Target, a rhodanese domain-containing protein from a Flavobacteriales bacterium: MEISAQTLKDYILKGKNFQLIDIRENYEFEAYNIGGINIPMDEVMTNLHLLDFKKPIVFCCTEGLKSKALINILNRKIENSTLYSLKGGIMNYYEEFEI

Starting antibody Fv, heavy and light variable domains: VH: EVQLVESGGGLIQPGGSLRLSCVVSGFPVRDAIMSWIRQAPGKGLEWVSVIISDTVTDYADSVKGRFTISRDSSQNTLYLQMNSLRAEDTAVYYCARVADEQTAWGQGTLVTVSS VL: DIQMTQSPSPLSASVGDRVTITCQASQDVGDELNWYQQKPGKAPKLLIHDGSKLAAGVPSRFSGSGSGTDFTFTISSLQPEDIATYYCQQQEYFPWTFGGGTKVEIK

Predicted starting complex, target first:
Amino acid sequence: MEISAQTLKDYILKGKNFQLIDIRENYEFEAYNIGGINIPMDEVMTNLHLLDFKKPIVFCCTEGLKSKALINILNRKIENSTLYSLKGGIMNYYEEFEI
Amino acid sequence: EVQLVESGGGLIQPGGSLRLSCVVSGFPVRDAIMSWIRQAPGKGLEWVSVIISDTVTDYADSVKGRFTISRDSSQNTLYLQMNSLRAEDTAVYYCARVADEQTAWGQGTLVTVSS
Amino acid sequence: DIQMTQSPSPLSASVGDRVTITCQASQDVGDELNWYQQKPGKAPKLLIHDGSKLAAGVPSRFSGSGSGTDFTFTISSLQPEDIATYYCQQQEYFPWTFGGGTKVEIK
Repeated sequence: MEISAQTLKDYILKGKNFQLIDIRENYEFEAYNIGGINIPMDEVMTNLHLLDFKKPIVFCCTEGLKSKALINILNRKIENSTLYSLKGGIMNYYEEFEI
Repeated sequence: EVQLVESGGGLIQPGGSLRLSCVVSGFPVRDAIMSWIRQAPGKGLEWVSVIISDTVTDYADSVKGRFTISRDSSQNTLYLQMNSLRAEDTAVYYCARVADEQTAWGQGTLVTVSS
Repeated sequence: DIQMTQSPSPLSASVGDRVTITCQASQDVGDELNWYQQKPGKAPKLLIHDGSKLAAGVPSRFSGSGSGTDFTFTISSLQPEDIATYYCQQQEYFPWTFGGGTKVEIK
């Protein structure tokens, strides 16, 4: 399931109880991010213990393609989870709110 | 220009193994979401497998445990290792880049599994 | 698994006709729906992605609409080169699933 940049911004501003996971490389996260935890894509499957599947989790990447595919894979492995991908990724979020 | 060229198909007996290759040009395979899709003769399209990264892959239930998707970034090539082949695996196998408006497919390679 | 049901199949139409193909998903797939064209002996070609967005280089006579479970693909004025089988595909959940196809013929 995808989440819009506006809805994610609202979640952050309202202090919603959710996890934000940035799956880009560490250097990309350090250059610019919108918060949350950085778990690079290749480290996600070995770091599932860092994820709380009992609450909503929003995954984001640069353009939203890899995070969308990742949640599809996780949905086959994890029952009753609520997983979102940031539509348009960090790049779209930046364009909507930082420029 | 984006091109995807599959190879490695052929005639094989049930229980045999084949490795399909997809040589990619126009983009780095390691940066792409890549997939295998197959089409049995006269039938529709069936998703087989996807690779998002070297450690994040997935498979259709019908092939899980028998097929392995992988890639070699230095040769810009996607692979599908097919083991324990069955008659129902007979199909044209396509590799594809999954990229919204830039999604592209190869021309396919035929795998025939027959005694 | 999500079932994708296409109709009609097959479809005959004349050059210049408006052609409409529908696709129903067994579950809500948002806008994660693609339309492919496949000509005999050729690989599928992406025409529409995300329900309604035209792929690069695709003529404007092709269009898509819908979201959730009900999707529509339209050729505004059928051309002879549009003889093909058209497939919908959902991309919201693995396994990614395709409709059964709609063969479009000129009559």

The site lay mainly on the target's helices, where nonpolar Met41, Leu65, Ala69 and Ile73 sat among charged Asp42, Lys66, Lys68 and Arg76. Heavy CDR-H2 covered much of it, with light CDR-L3 alongside at Asn72 and Arg76. Residues are numbered sequentially along each chain, and those not marked heavy or light belong to the target. All structures and outcomes were computed, not measured.

## Round 1

Heavy Ile52 to Met with light Asp31 to Gln shifted predicted binding very unfavorably. Heavy Ile52, in CDR-H2, had rested against Met41, Lys66, Ala69 and Ile73, while light Asp31, in CDR-L1, had paired with Lys87. The variant could not be placed reliably, so neither the flexible methionine nor the lost charge could be singled out.

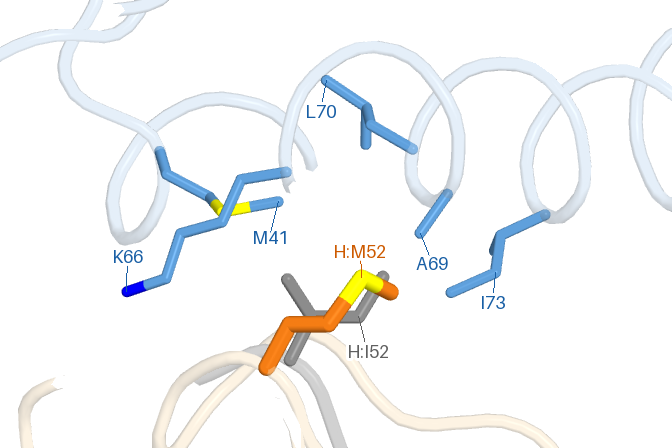
Heavy Ile52 to Met near Met41, Ala69 and Ile73, with the old side chain gray, the new orange and target residues blue. Dashes in these pictures mark polar contacts in a single prediction; the text follows the consensus of the predictions, so the two can differ.

## Round 2

For light Pro95 to Tyr, the computed outcome was a large loss. This CDR-L3 proline had only grazed Arg76, yet no dependable binding arrangement emerged without it. Its ring may have held the loop in shape.

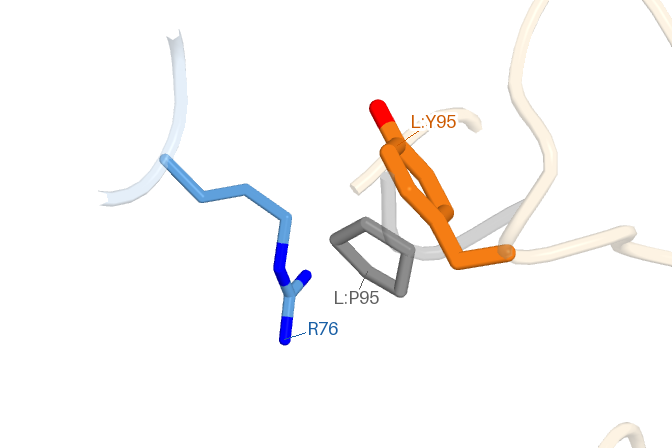
Light Pro95 to Tyr beside Arg76.

## Round 3

Predicted binding after heavy Asp58 to Tyr and light Tyr93 to Trp was much weaker. Heavy Asp58, in CDR-H2, had lain against Ile73 and formed a salt bridge with Arg76, whereas light Tyr93 scarcely met Asn72. The variant's placement was uncertain, plausibly because a bulky neutral ring could not replace that bridge.

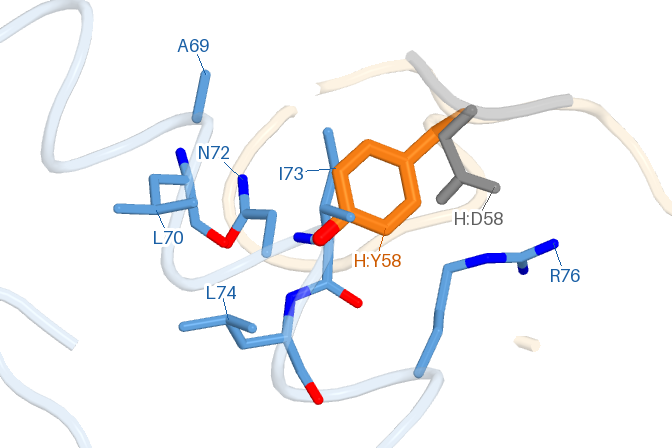
Heavy Asp58 to Tyr near Ile73 and Arg76, overlaid on the earlier design's pose.

## Round 4

Heavy Asp58 to Asn with light Asp31 to Glu sharply reduced modelled binding. Asparagine kept the size of the Arg76 partner but not its charge, and glutamate lengthened the Lys87 partner. Conservative as both looked, no trustworthy complex resulted.

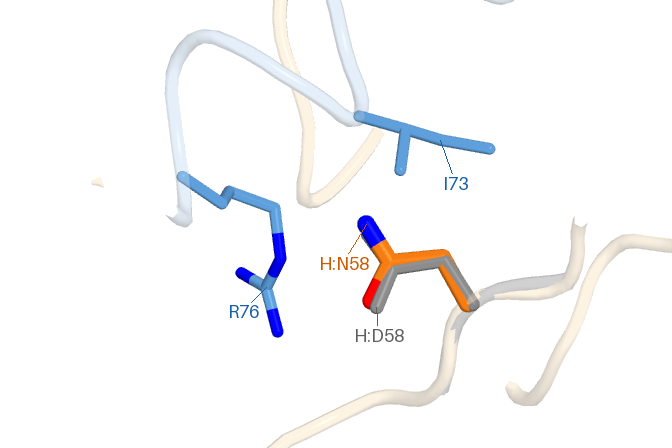
Heavy Asp58 to Asn near Ile73 and Arg76, overlaid on the earlier design's pose.

## Round 5

With heavy Ile52 to Met and heavy Asp58 to Glu, the modelled complex seemed far more loosely bound. Again its arrangement was unresolved. Glutamate preserved the charge facing Arg76, but its extra length could not be judged separately, since methionine had also featured in the round 1 loss.

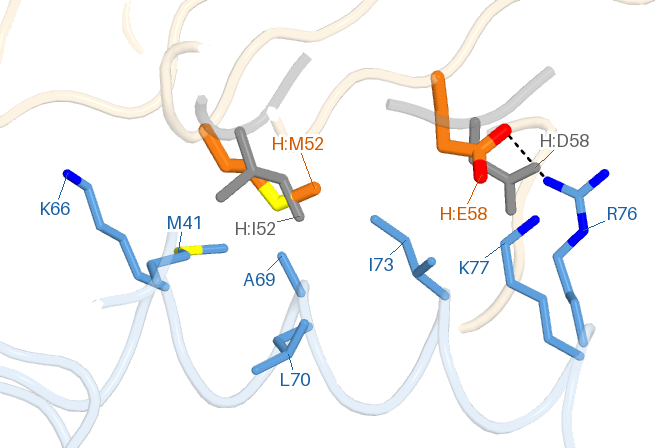
Heavy Ile52 to Met and Asp58 to Glu near Met41, Ile73 and Arg76.

## Round 6

Heavy Asp31 to Asn with heavy Tyr59 to Ile left predicted binding about where it was. The first position, in CDR-H1, still only brushed Lys66. The second hydrogen-bonded to Arg76 through its backbone, which isoleucine supplied equally. Heavy Lys64 no longer lay near the like-charged Arg76, to no evident benefit, and the starting sequence remained the working design.

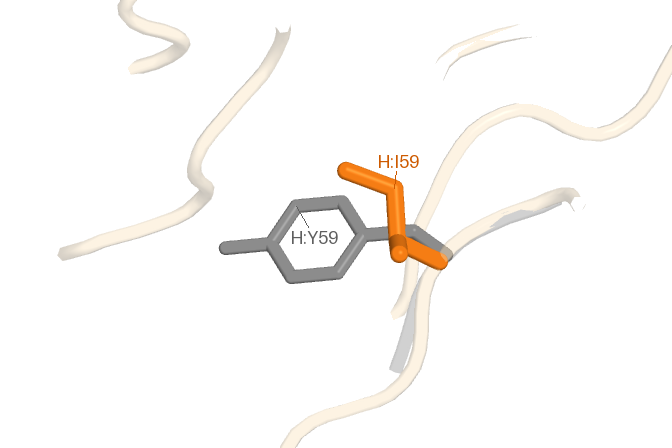
Heavy Tyr59 to Ile, with no target residue close enough to draw.

## Round 7

For heavy Ile52 to Leu, the computed outcome was a large gain. Leucine kept Met41, Ala69 and Ile73, reached Leu70, and exchanged packing against Lys66 for a backbone hydrogen bond. Heavy Arg30 also gained a backbone hydrogen bond to Lys66, although heavy Arg71 came near that positive charge.

The two side chains are isomers, so branching one carbon farther out probably fitted this nonpolar patch better. The variant became the working design.

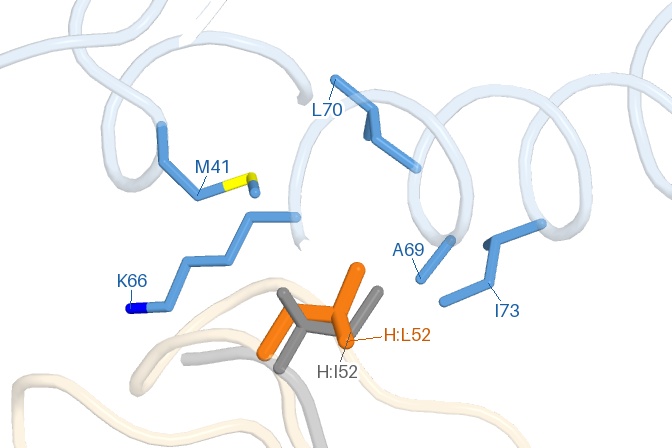
Heavy Ile52 to Leu among Met41, Lys66, Ala69, Leu70 and Ile73.

## Round 8

Predicted binding after heavy Ile33 to Phe and heavy Asp58 to Ser was much weaker than in the working design. Heavy Ile33, in CDR-H1, had nestled against Leu65 and Lys66. A ring might have crowded them, and serine gave up the charge facing Arg76, but no reliable structure was available to distinguish these explanations.

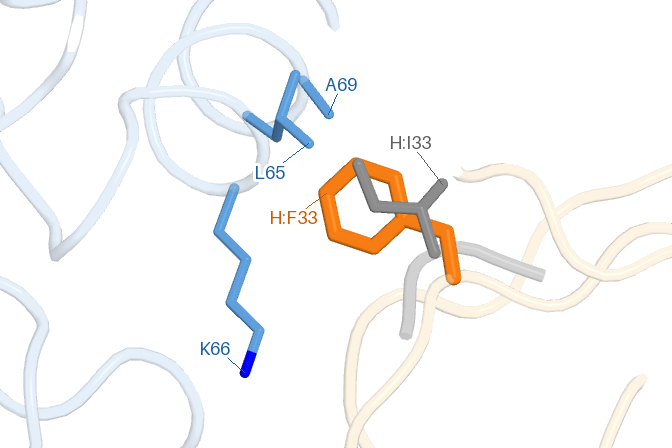
Heavy Ile33 to Phe near Leu65, Lys66 and Ala69.

## Round 9

Heavy Leu52 to His greatly reduced modelled binding. This substitution alone left the antibody without a credible position on the target. A flat, polar ring presumably suited the greasy surface of Met41, Ala69, Leu70 and Ile73 poorly.

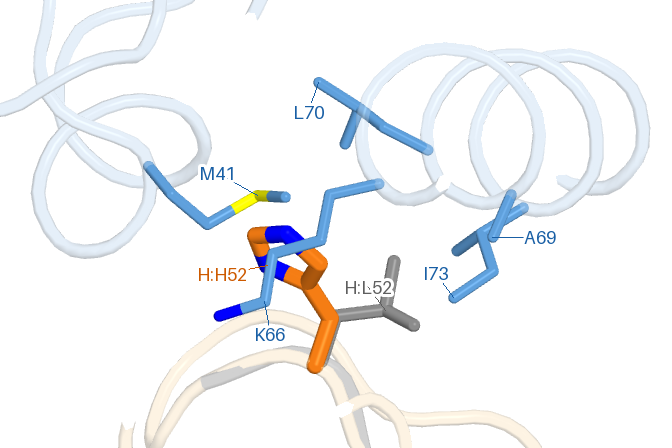
Heavy Leu52 to His near Met41, Ala69, Leu70 and Ile73, overlaid on the earlier design's pose.

## Round 10

With heavy Thr55 to Val and light Asp31 to Glu, the modelled complex seemed more loosely bound. The CDR-H2 threonine had hydrogen-bonded to the side chain and backbone of Asp42. Valine, similar in shape but lacking a hydroxyl, merely leaned on it, and heavy Asp54 lost its backbone bond there too.

Light Asp31 had by now only skimmed Lys87, and glutamate found no steady partner. The missing hydroxyl was thus the likelier cause.

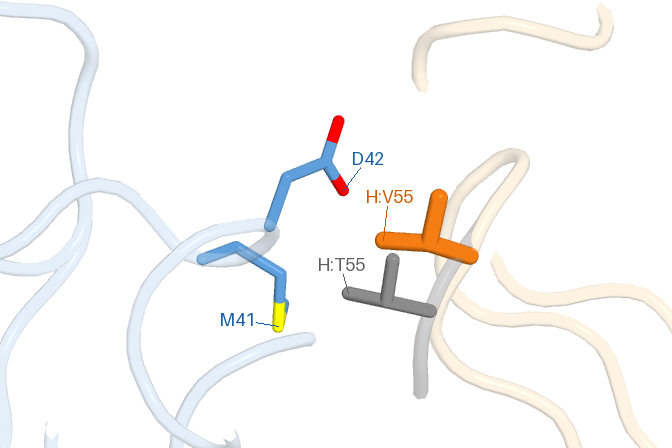
Heavy Thr55 to Val beside Met41 and Asp42.

## Round 11

Heavy Ile33 to Leu with heavy Asp54 to Phe shifted predicted binding very unfavorably. Leucine kept Leu65 but lost Lys66. In CDR-H2, phenylalanine retained the backbone bond to Asp42 and removed a like charge beside it, while light Asp31 regained its bridge to Lys87. These mixed changes did not explain so large a loss.

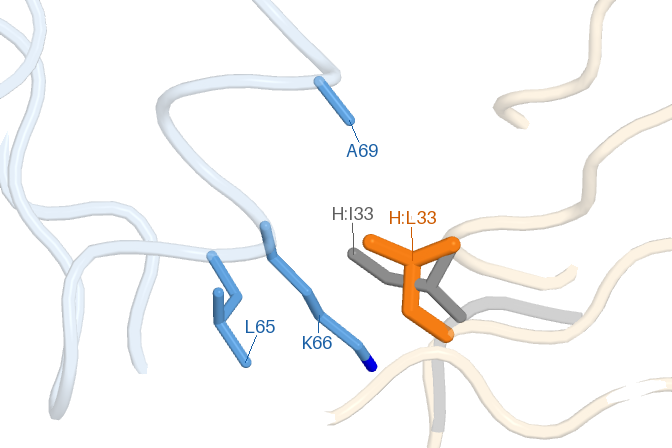
Heavy Ile33 to Leu near Leu65, Lys66 and Ala69.

## Round 12

For light Glu92 to Arg with light Tyr93 to Val, the computed outcome was roughly a wash. Arginine gave up a salt bridge with Lys68 but kept the backbone bond to Asn72, and valine, like tyrosine, hardly reached Asn72. The bridge therefore appeared dispensable. Neither substitution was retained.

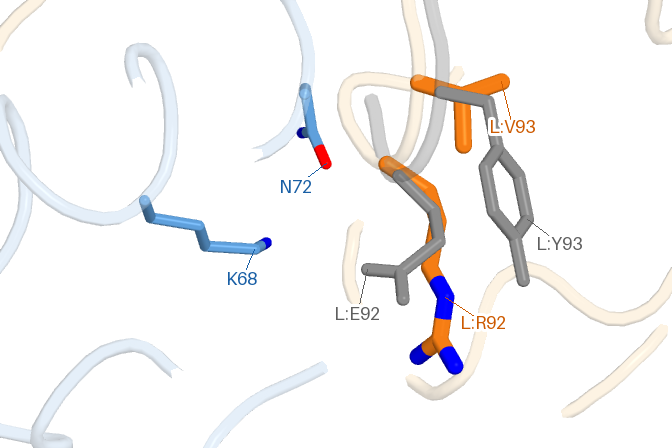
Light Glu92 to Arg and Tyr93 to Val near Lys68 and Asn72.

## Round 13

Predicted binding after heavy Leu52 to Val and heavy Val56 to Pro was much weaker. The shorter valine touched Met41, Lys66 and Ala69 but missed Leu70 and Ile73, and the backbone bonds to Lys66 disappeared. Proline still met Met41. An underfilled patch was a reasonable explanation, although proline might also have strained CDR-H2.

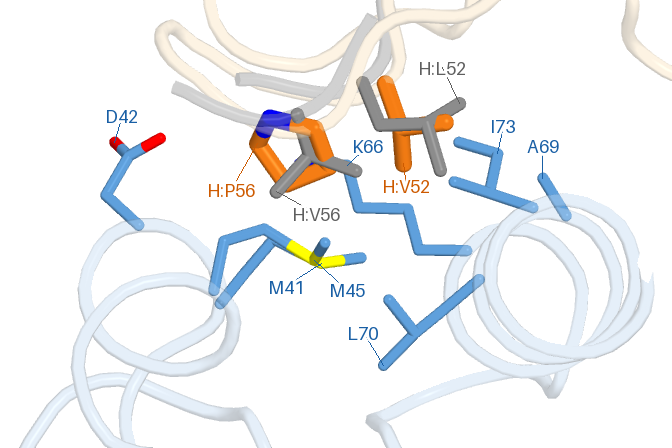
Heavy Leu52 to Val and Val56 to Pro near Met41, Leu70 and Ile73.

## Round 14

Heavy Asp54 to Asn with heavy Asp58 to Asn sharply reduced modelled binding. Heavy Asn54 kept the backbone bond to Asp42 without the charge repulsion. Heavy Asn58, however, lost Arg76 and only grazed Ile73.

Heavy Leu52 also parted from Leu70 and Ile73, and light Phe94 from Arg76, while CDR-L3 gained contact with Asn72. This suggested that the salt bridge had helped seat the neighboring nonpolar residues.

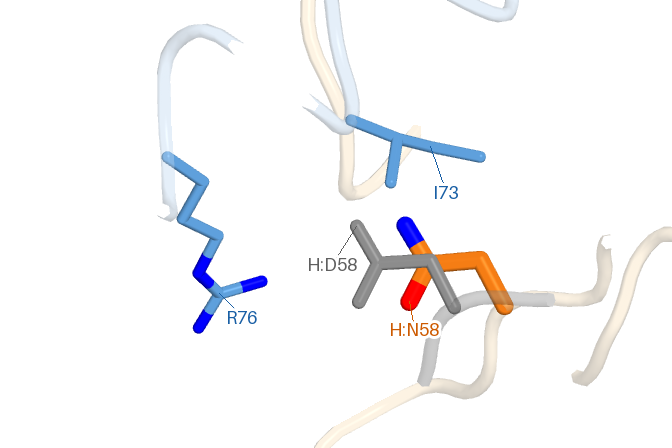
Heavy Asp58 to Asn near Ile73 and Arg76.

## Round 15

With heavy Ala32 to Val and light Asp31 to Leu, the modelled complex seemed more loosely bound. Valine, like the CDR-H1 alanine, stayed at the fringe of Lys66, and leucine lost the faint contact with Lys87. Such small contact changes left the decline unexplained.

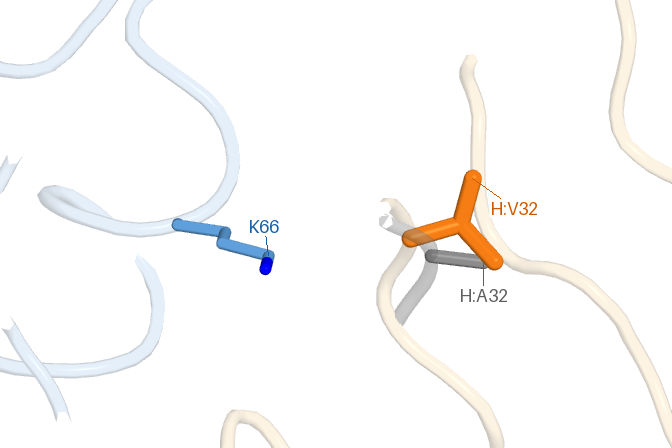
Heavy Ala32 to Val beside Lys66.

## Round 16

Heavy Asp100 to Lys with light Phe94 to Leu shifted predicted binding favorably. In CDR-H3, aspartate had hardly reached Leu65, whereas lysine lay against it, probably using its long hydrocarbon stem. Light Leu94 kept the phenylalanine's contacts with Asn72, Ile73 and Arg76, and heavy Arg71 no longer sat near Lys66. Neither substitution could be credited alone, and both entered the working design.

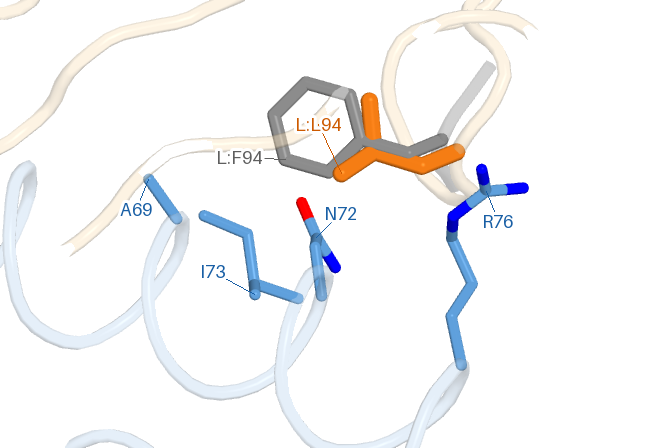
Light Phe94 to Leu near Asn72, Ile73 and Arg76.

## Round 17

For light Glu92 to Gln, the computed outcome against the updated working design was little change. A hydrogen bond replaced the salt bridge with Lys68, the backbone bond to Asn72 persisted, and light Leu94 added its own. As in round 12, negative charge seemed unnecessary here, but glutamine was not adopted.

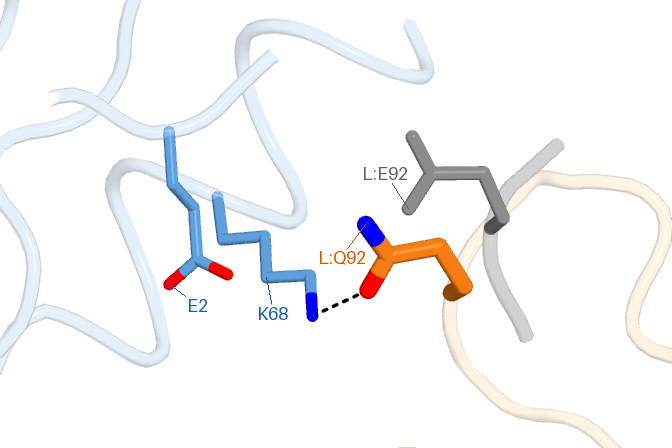
Light Glu92 to Gln near Glu2 and Lys68.

## Round 18

Predicted binding after heavy Ile33 to Leu and heavy Thr57 to Val was weaker. This time leucine kept both Leu65 and Lys66. In CDR-H2, valine still brushed Ile73 but lost a marginal contact with Lys77. The light chain even gained interactions with Lys68 and Lys87, so the contacts did not account for the loss.

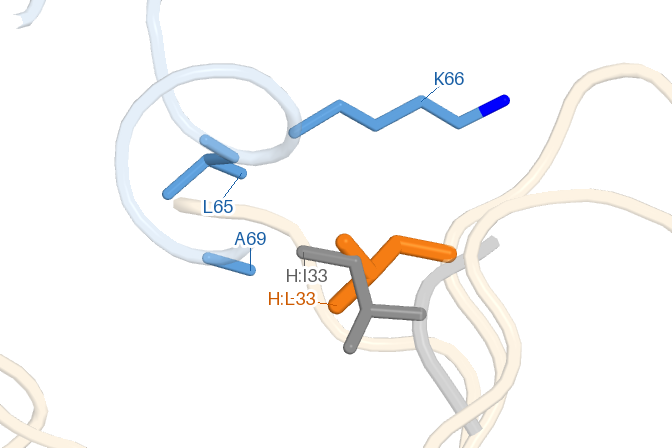
Heavy Ile33 to Leu near Leu65, Lys66 and Ala69.

## The final design

The best design was that of round 16, carrying heavy Ile52 to Leu, heavy Asp100 to Lys and light Phe94 to Leu. Its interface was modelled confidently, and its predicted binding was far stronger than at the start.

Final sequence: VH: EVQLVESGGGLIQPGGSLRLSCVVSGFPVRDAIMSWIRQAPGKGLEWVSVILSDTVTDYADSVKGRFTISRDSSQNTLYLQMNSLRAEDTAVYYCARVAKEQTAWGQGTLVTVSS VL: DIQMTQSPSPLSASVGDRVTITCQASQDVGDELNWYQQKPGKAPKLLIHDGSKLAAGVPSRFSGSGSGTDFTFTISSLQPEDIATYYCQQQEYLPWTFGGGTKVEIK

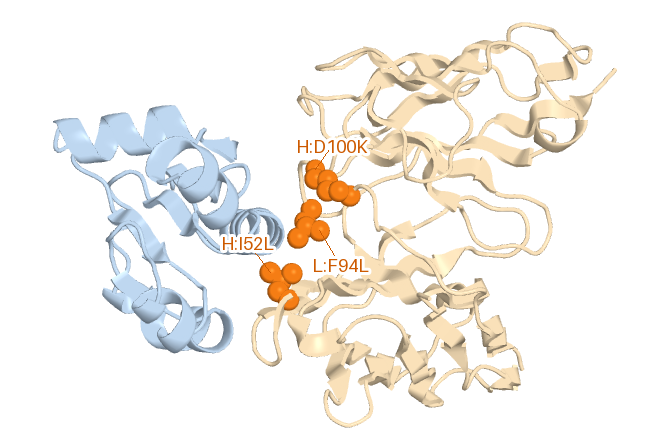
The final complex, with the target pale blue, the binder pale orange and side chains differing from the start as orange spheres.

The predictions favored an interface centered on CDR-H2. Heavy position 52 called for leucine against Met41, Ala69, Leu70 and Ile73, while variants with methionine, histidine or valine fared badly. Beside it, the models favored the hydroxyls of heavy Ser53 and Thr55 at Asp42, and heavy Asp58 at Arg76. Every variant replacing that aspartate lost heavily, though each carried a second substitution.

Around this center, the predictions favored heavy Ile33 and Lys100 against Leu65, and light Leu94 against Asn72, Ile73 and Arg76, the last two substitutions having been tested only together. Heavy position 59 and light position 92, which bonded through their backbones, tolerated different side chains. The changes to avoid were polar or undersized residues on the nonpolar patch, removal of the partners of Asp42 and Arg76, and a bulky ring in place of light Pro95.